# A nanobody at the edge of a flavin reductase

The surface this nanobody covers is a stretch of β-strands and neighbouring loops on a flavin reductase from Hyphomicrobiales. It offers aromatic side chains, exposed backbone and scattered charges.

Target sequence: MAEDEHSGPSLPKPSADQFKTSMRHLAGAVCVVTTGEGDQRTGFTATSVTALSADGPTIMTALNRGSSSWRALERGRHFCINILSAEHQAVAQSFSGFGGAQGADRYEGARWWQMETGGLALEGALASFDCELEEAIIHRSHAIVIGLVRTIATFDANEPLLYWRGAYRHLKA

Starting nanobody: DVQLQESGGGLVQAGGSLRLSCAASGSTGSIKMIGWWRQAPGKEREFVARITKDGDTSLADSVKGRFTISIDSAENTLALQMNRLKPEDTAVYYCFALAKRPYWGQGTQVTVSS

Predicted structure:
Amino acid sequence: MAEDEHSGPSLPKPSADQFKTSMRHLAGAVCVVTTGEGDQRTGFTATSVTALSADGPTIMTALNRGSSSWRALERGRHFCINILSAEHQAVAQSFSGFGGAQGADRYEGARWWQMETGGLALEGALASFDCELEEAIIHRSHAIVIGLVRTIATFDANEPLLYWRGAYRHLKA
Amino acid sequence: DVQLQESGGGLVQAGGSLRLSCAASGSTGSIKMIGWWRQAPGKEREFVARITKDGDTSLADSVKGRFTISIDSAENTLALQMNRLKPEDTAVYYCFALAKRPYWGQGTQVTVSS
Repeated sequence: MAEDEHSGPSLPKPSADQFKTSMRHLAGAVCVVTTGEGDQRTGFTATSVTALSADGPTIMTALNRGSSSWRALERGRHFCINILSAEHQAVAQSFSGFGGAQGADRYEGARWWQMETGGLALEGALASFDCELEEAIIHRSHAIVIGLVRTIATFDANEPLLYWRGAYRHLKA
Repeated sequence: DVQLQESGGGLVQAGGSLRLSCAASGSTGSIKMIGWWRQAPGKEREFVARITKDGDTSLADSVKGRFTISIDSAENTLALQMNRLKPEDTAVYYCFALAKRPYWGQGTQVTVSS
């Protein structure tokens, strides 16, 4: 925190609760990011995935540095970003820790295949991006990771899985 | 669509050799990359080897120097020559083709006894 290089009170800031409540209005496409290897495989559900540059190409996402995913990603220096279809809600729930799943247990109930960097692609994902870690930018409790995309697999798939106002959503026909 | 059919799997003693084949049919002109993945019991499908449309090859570190991947372009047939096999190579081996989307074969069992 900028300590206060001065004696007066700091300007007020919104509370964490107000911030979280308001962020529920930002609709997002649901992805699962996988990293680690073998019995140390892990991953997380994310709505912060975004394309960065077609030159590379590069893609980015953010994650909490306290997580097993950060430790595995930092050590192995690879990750795979999987864009989920509407059929993949259970996968999204597992990788968010629903039901207590941790680490490799999060992978149960779906089929995966290893891409060339070692990252695991979800069979049937709308797209999977096989990434080498190019840069990690540390900011407070989080890291922004930039991946250099080595291989892309795309599946002729249905509609995306969305997240909005604390719930998984689907596009209407 | 692309259809893939593997053959050549079987039981072999450690140190032995096997040659796997994969016949591709259908819209094969759209294939950008073709290769082999394997799955041991309780594990995910693991990368083994692939070759791109331009002829560039890549092999997993665990099989470099022992396995060779090749294409018979006249027959649209992918081959994996597996030498000096180890018990750790025991798995179902899948042919894989990437066009706009991934396509998988049914798999062929390779078992390496000690």

Numbering runs sequentially along each chain, without an antibody scheme. At the start, binder Trp37, Arg45, Phe96 and Trp104 gather around target Trp113, while CDR3 reaches target Ala153 and Phe155. Binder Glu44 pairs with target Arg41, and binder Arg50 with target Glu116.

All structures and binding outcomes here are computed, not measured. Each mutant is built on and compared with the baseline, the best design so far.

## 1. Arg50Gln/Lys100Gly/Pro102Tyr

Q: Could Arg50Gln/Lys100Gly/Pro102Tyr weaken the interaction?

A: Yes, it is predicted to. In the baseline, Arg50 in CDR2 forms a salt bridge with target Glu116. In CDR3, Lys100 grazes target Thr154 and Pro102 rests on target Phe155. The mutant has no reliable pose, so its contacts are unknown. Lost charge or a looser loop could be responsible.

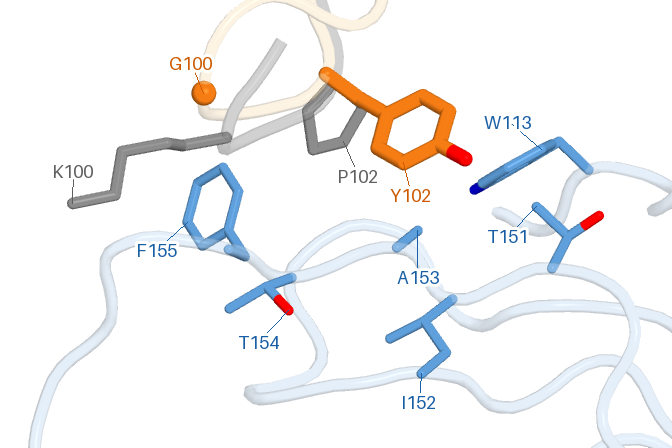
Pro102Tyr and Lys100Gly laid onto the baseline pose near target Trp113, Thr154 and Phe155, with old side chains gray, new ones orange and target residues blue. Each close-up shows one of several predicted models, with close polar atoms joined by dashes; the description keeps to bonds found in a majority of the models.

## 2. Leu98Met/Arg101Trp

Q: What is the predicted effect of Leu98Met/Arg101Trp?

A: Negative. These CDR3 residues lie against target Ala153 and Phe155, respectively. Tryptophan might seem a natural partner for phenylalanine, but it is bulkier and stiffer than arginine, and this mutant cannot be placed with confidence.

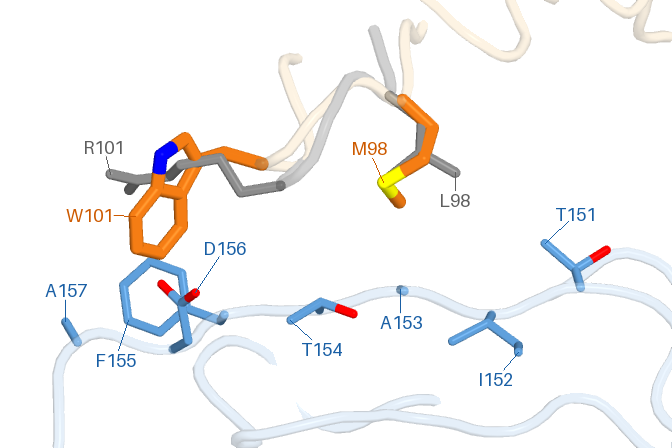
Arg101Trp and Leu98Met beside target Ala153 and Phe155.

## 3. Arg50His/Ser58Thr/Phe96Trp

Q: Is Arg50His/Ser58Thr/Phe96Trp bad news for binding?

A: Yes, the prediction is bad news. Arg50 and, faintly, Ser58 meet target Glu116, while Phe96 sits against target Trp113. The new pose is uncertain. Mostly neutral histidine may be a poor substitute in the salt bridge, or tryptophan may crowd Trp113.

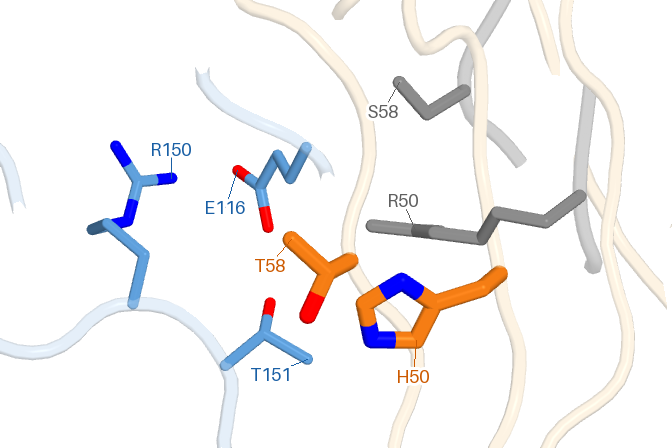
Arg50His and Ser58Thr near target Glu116.

## 4. Arg101Tyr/Pro102Gly

Q: Is binding gained or reduced with Arg101Tyr/Pro102Gly?

A: Reduced, by prediction. Both original residues lean on target Phe155, and no dependable pose emerges without them. Trading rigid proline for flexible glycine may loosen CDR3, though the tyrosine could also be at fault.

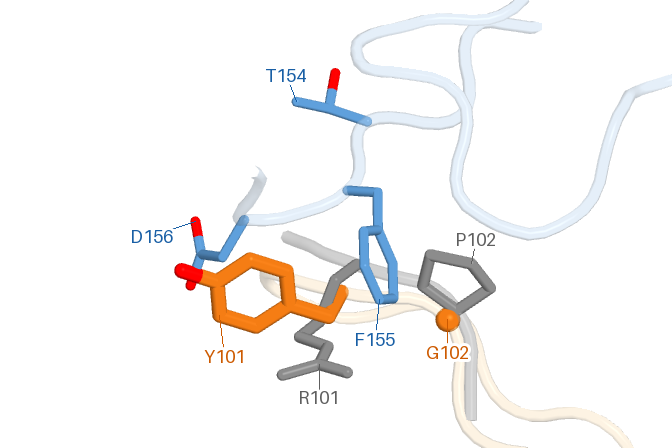
Arg101Tyr and Pro102Gly overlaid on the baseline pose near target Phe155.

## 5. Lys53Arg/Asp56Arg

Q: How does Lys53Arg/Asp56Arg compare with the baseline?

A: It is expected to bind more weakly. Neither CDR2 residue has a lasting contact with the target, yet the mutant's placement becomes uncertain. The contacts do not explain this.

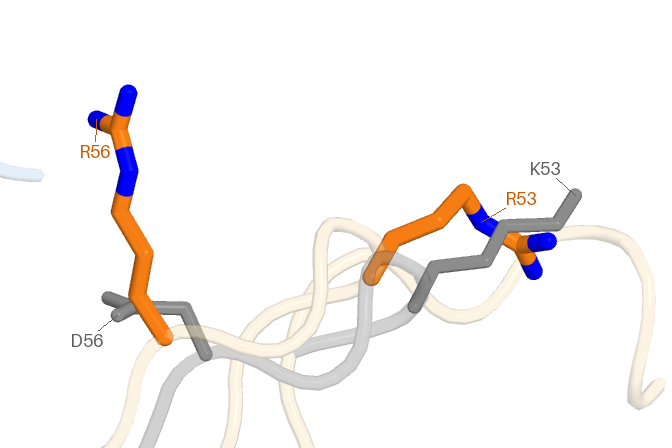
Lys53Arg and Asp56Arg, with no target residue near enough to draw.

## 6. Arg50Asp

Q: Could Arg50Asp alone weaken the interaction?

A: Yes, the model suggests so. The salt-bridge partner of target Glu116 becomes an acid, and no convincing pose remains. Like charges probably repel here, and the loss of positive charge is shared with the earlier glutamine and histidine mutants.

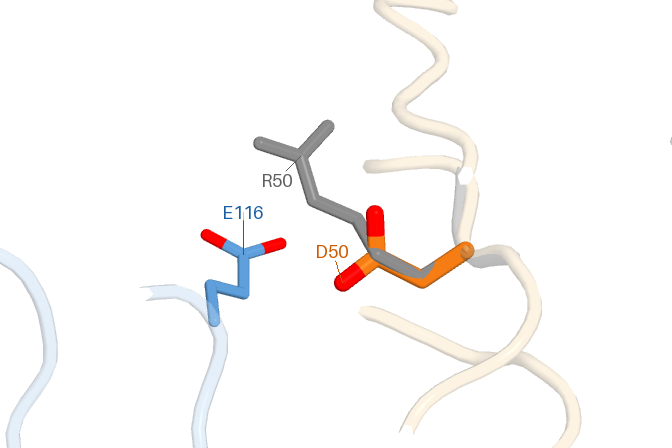
Arg50Asp superimposed on the baseline pose beside target Glu116.

## 7. Asp54Gly/Ser58Lys

Q: What is the computed effect of Asp54Gly/Ser58Lys?

A: Positive. Where Ser58 only brushes target Glu116, the longer lysine hydrogen-bonds to its backbone, although binder Phe47 stops packing against that glutamate. Position 54, also in CDR2, makes no consistent contact either way. The new bond is a plausible cause, but removing an acid may help too. Both mutations enter the baseline.

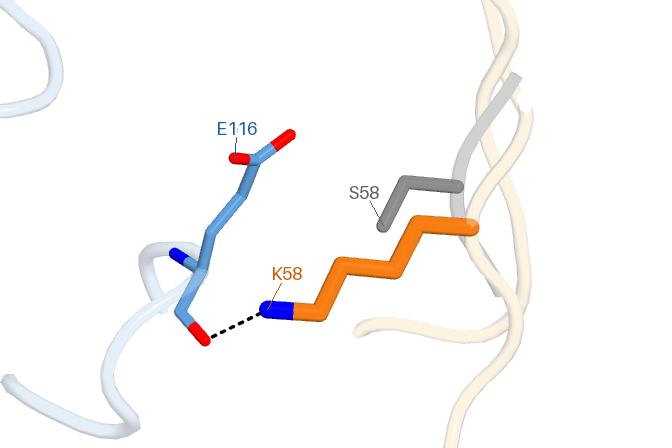
Ser58Lys next to target Glu116.

## 8. Leu98Thr

Q: Is Leu98Thr bad news for the binder?

A: Yes, very bad news in the prediction. Leu98 covers target Ala153, and with threonine the pose is unresolved. A shorter, more polar side chain probably cannot fill this hydrophobic spot. Methionine also appeared in a weaker mutant, so leucine's shape may matter.

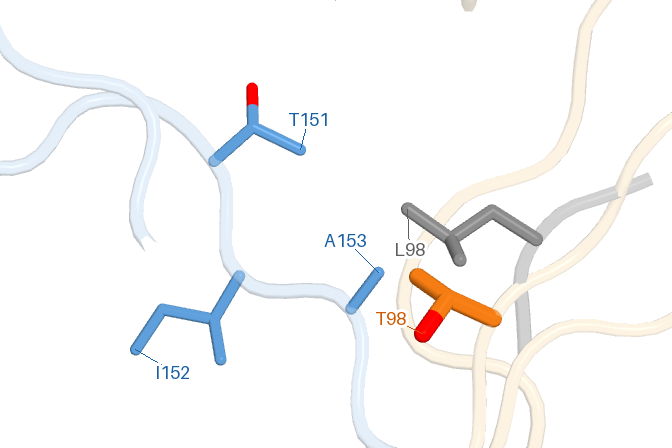
Leu98Thr facing target Ala153.

## 9. Lys32Asn/Lys53Ser/Lys58Ser

Q: Is binding gained or reduced with Lys32Asn/Lys53Ser/Lys58Ser?

A: Predicted binding is greatly reduced. Lys32 in CDR1 and Lys53 have no regular target partner, but Lys58 bonds to the backbone of target Glu116. The mutant lacks a trustworthy pose. Losing that bond is the obvious suspect, though three positive charges disappear together.

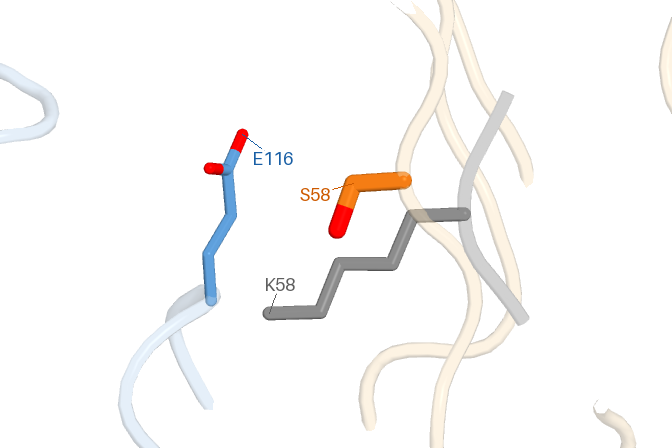
Lys58Ser near target Glu116.

## 10. Arg50Asp/Lys58Tyr/Phe96Val

Q: How does Arg50Asp/Lys58Tyr/Phe96Val bind relative to the baseline?

A: Far more weakly, as modelled, and with no clear pose. Both basic partners of target Glu116 are replaced, and the ring against target Trp113 shrinks to valine. Arg50Asp is unfavorable by itself, so little can be concluded about the other two.

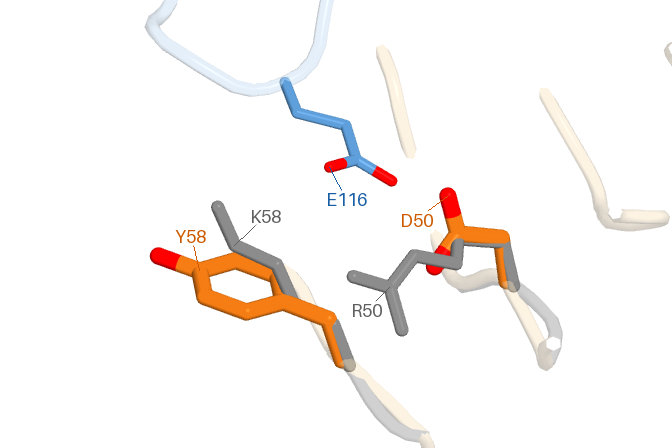
Lys58Tyr and Arg50Asp laid onto the baseline pose around target Glu116.

## 11. Lys100Arg/Arg101Asn

Q: Could Lys100Arg/Arg101Asn weaken the interaction?

A: Yes, a large loss is predicted. In this baseline, Lys100 makes a backbone-to-backbone hydrogen bond with target Thr154, and Arg101 lies on target Phe155. The mutant's pose is unreliable. Short, polar asparagine may miss the ring, but neither mutation is tested alone.

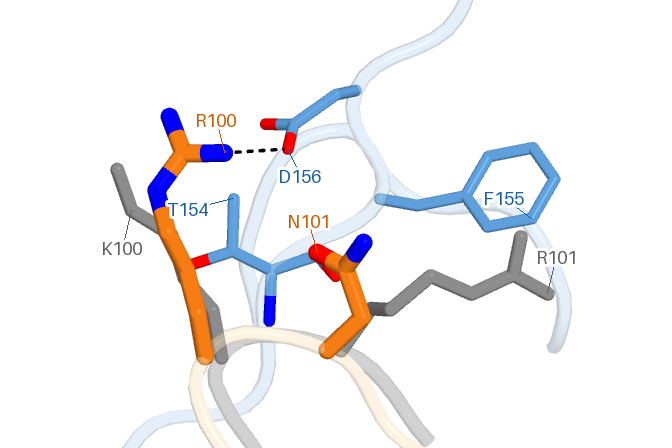
Lys100Arg and Arg101Asn alongside target Thr154, Phe155 and Asp156.

## 12. Met33Asp

Q: What is Met33Asp expected to do to binding?

A: Harm, and by a wide margin. Met33 in CDR1 only skims target Glu116, yet aspartate leaves the complex without a credible pose. An acid near that glutamate may be repelled, or the nanobody may need a hydrophobic residue here.

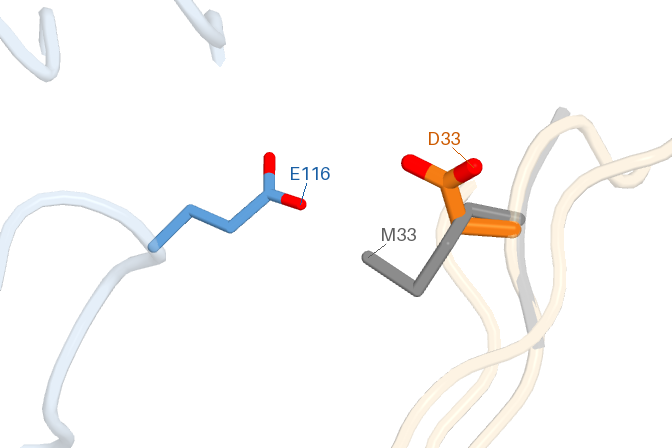
Met33Asp close to target Glu116.

## 13. Met33Ile/Lys53Arg/Ala99Val

Q: Is Met33Ile/Lys53Arg/Ala99Val bad news for binding?

A: No, the prediction is very good news. Position 33 trades a light touch on target Glu116 for one on target Thr151. Position 53 and CDR3 position 99 still have no stable contact. Elsewhere, binder Phe47 packs on target Glu116 again, Pro102 meets target Trp113, and Arg45 is no longer close to the like-charged target Arg111.

The β-branched isoleucine and valine may settle the loops, but no single mutation can claim the credit. All three are carried forward.

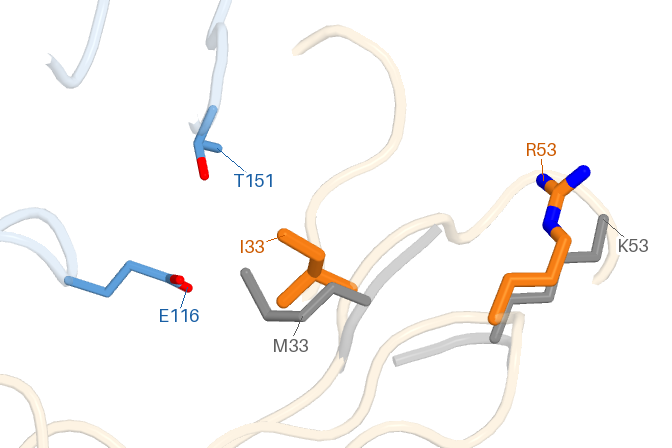
Met33Ile and Lys53Arg, with target Glu116 and Thr151.

## 14. Phe96Met

Q: Is binding gained or reduced with Phe96Met?

A: Gained, according to the model. Both side chains, at the base of CDR3, pack against target Trp113, and binder Arg45 returns to the vicinity of target Arg111. Those contacts do not explain the gain. Flexible methionine may fit the indole better than a rigid ring or short valine does. It joins the baseline.

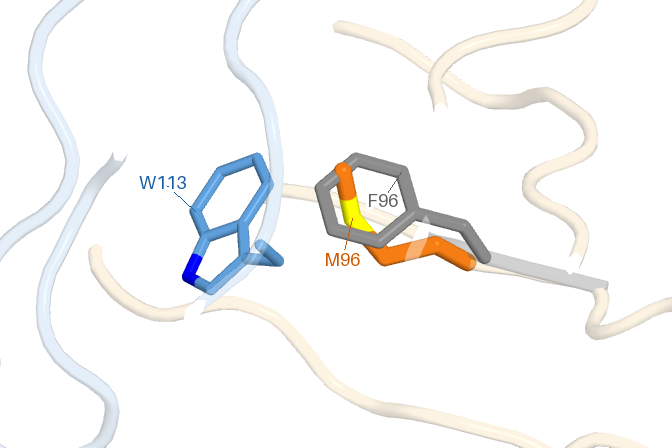
Phe96Met against target Trp113.

## 15. Arg50Gln/Lys58Arg

Q: How does Arg50Gln/Lys58Arg compare with the baseline?

A: It is predicted to bind more weakly. By now Arg50 and Lys58 each form a salt bridge with target Glu116. Gln50 hardly reaches it, while Arg58 keeps the packing and backbone hydrogen bond but not the bridge. The lost charge pairing probably explains the drop, and the baseline stands.

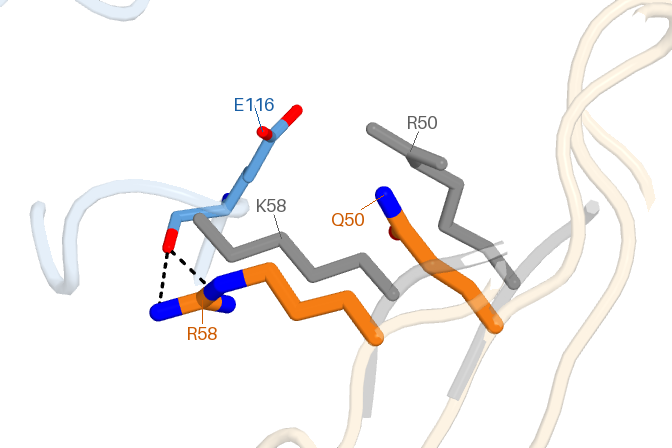
Lys58Arg and Arg50Gln around target Glu116.

## What this target wants

The best design is mutant 14, carrying Met33Ile/Lys53Arg/Asp54Gly/Ser58Lys/Phe96Met/Ala99Val. Its interface is modelled with confidence, and its predicted binding is far better than at the start.

Final nanobody: DVQLQESGGGLVQAGGSLRLSCAASGSTGSIKIIGWWRQAPGKEREFVARITRGGDTKLADSVKGRFTISIDSAENTLALQMNRLKPEDTAVYYCMALVKRPYWGQGTQVTVSS

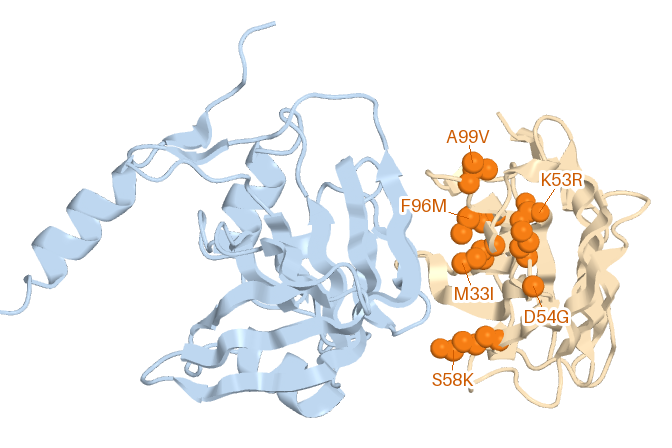
The final complex, with the target pale blue, the binder pale orange and side chains that differ from the start as orange spheres.

The predictions favor positive charge at target Glu116, supplied by binder Arg50 and Lys58. Around target Trp113 they favor hydrophobic packing from binder Trp37, Met96, Pro102 and Trp104, with methionine preferred over phenylalanine at 96.

Along CDR3, they favor Leu98 on target Ala153 and the long, basic Lys100 and Arg101. Both bond to the backbone of target Thr154, with Lys100 also pairing with target Asp156 and Arg101 resting on target Phe155. Ile33, Arg53 and Val99 are supported only as a group.

The framework contributes too, though it is never mutated here. Binder Trp37, Arg45 and Phe47 hydrogen-bond to target Gln114, and binder Glu44 pairs with target Arg41.

The clearest things to avoid, by these predictions, are an acid at binder position 33 or 50 and a small polar residue at 98. Every mutant that replaces Arg50 or Arg101 is also predicted to bind less well.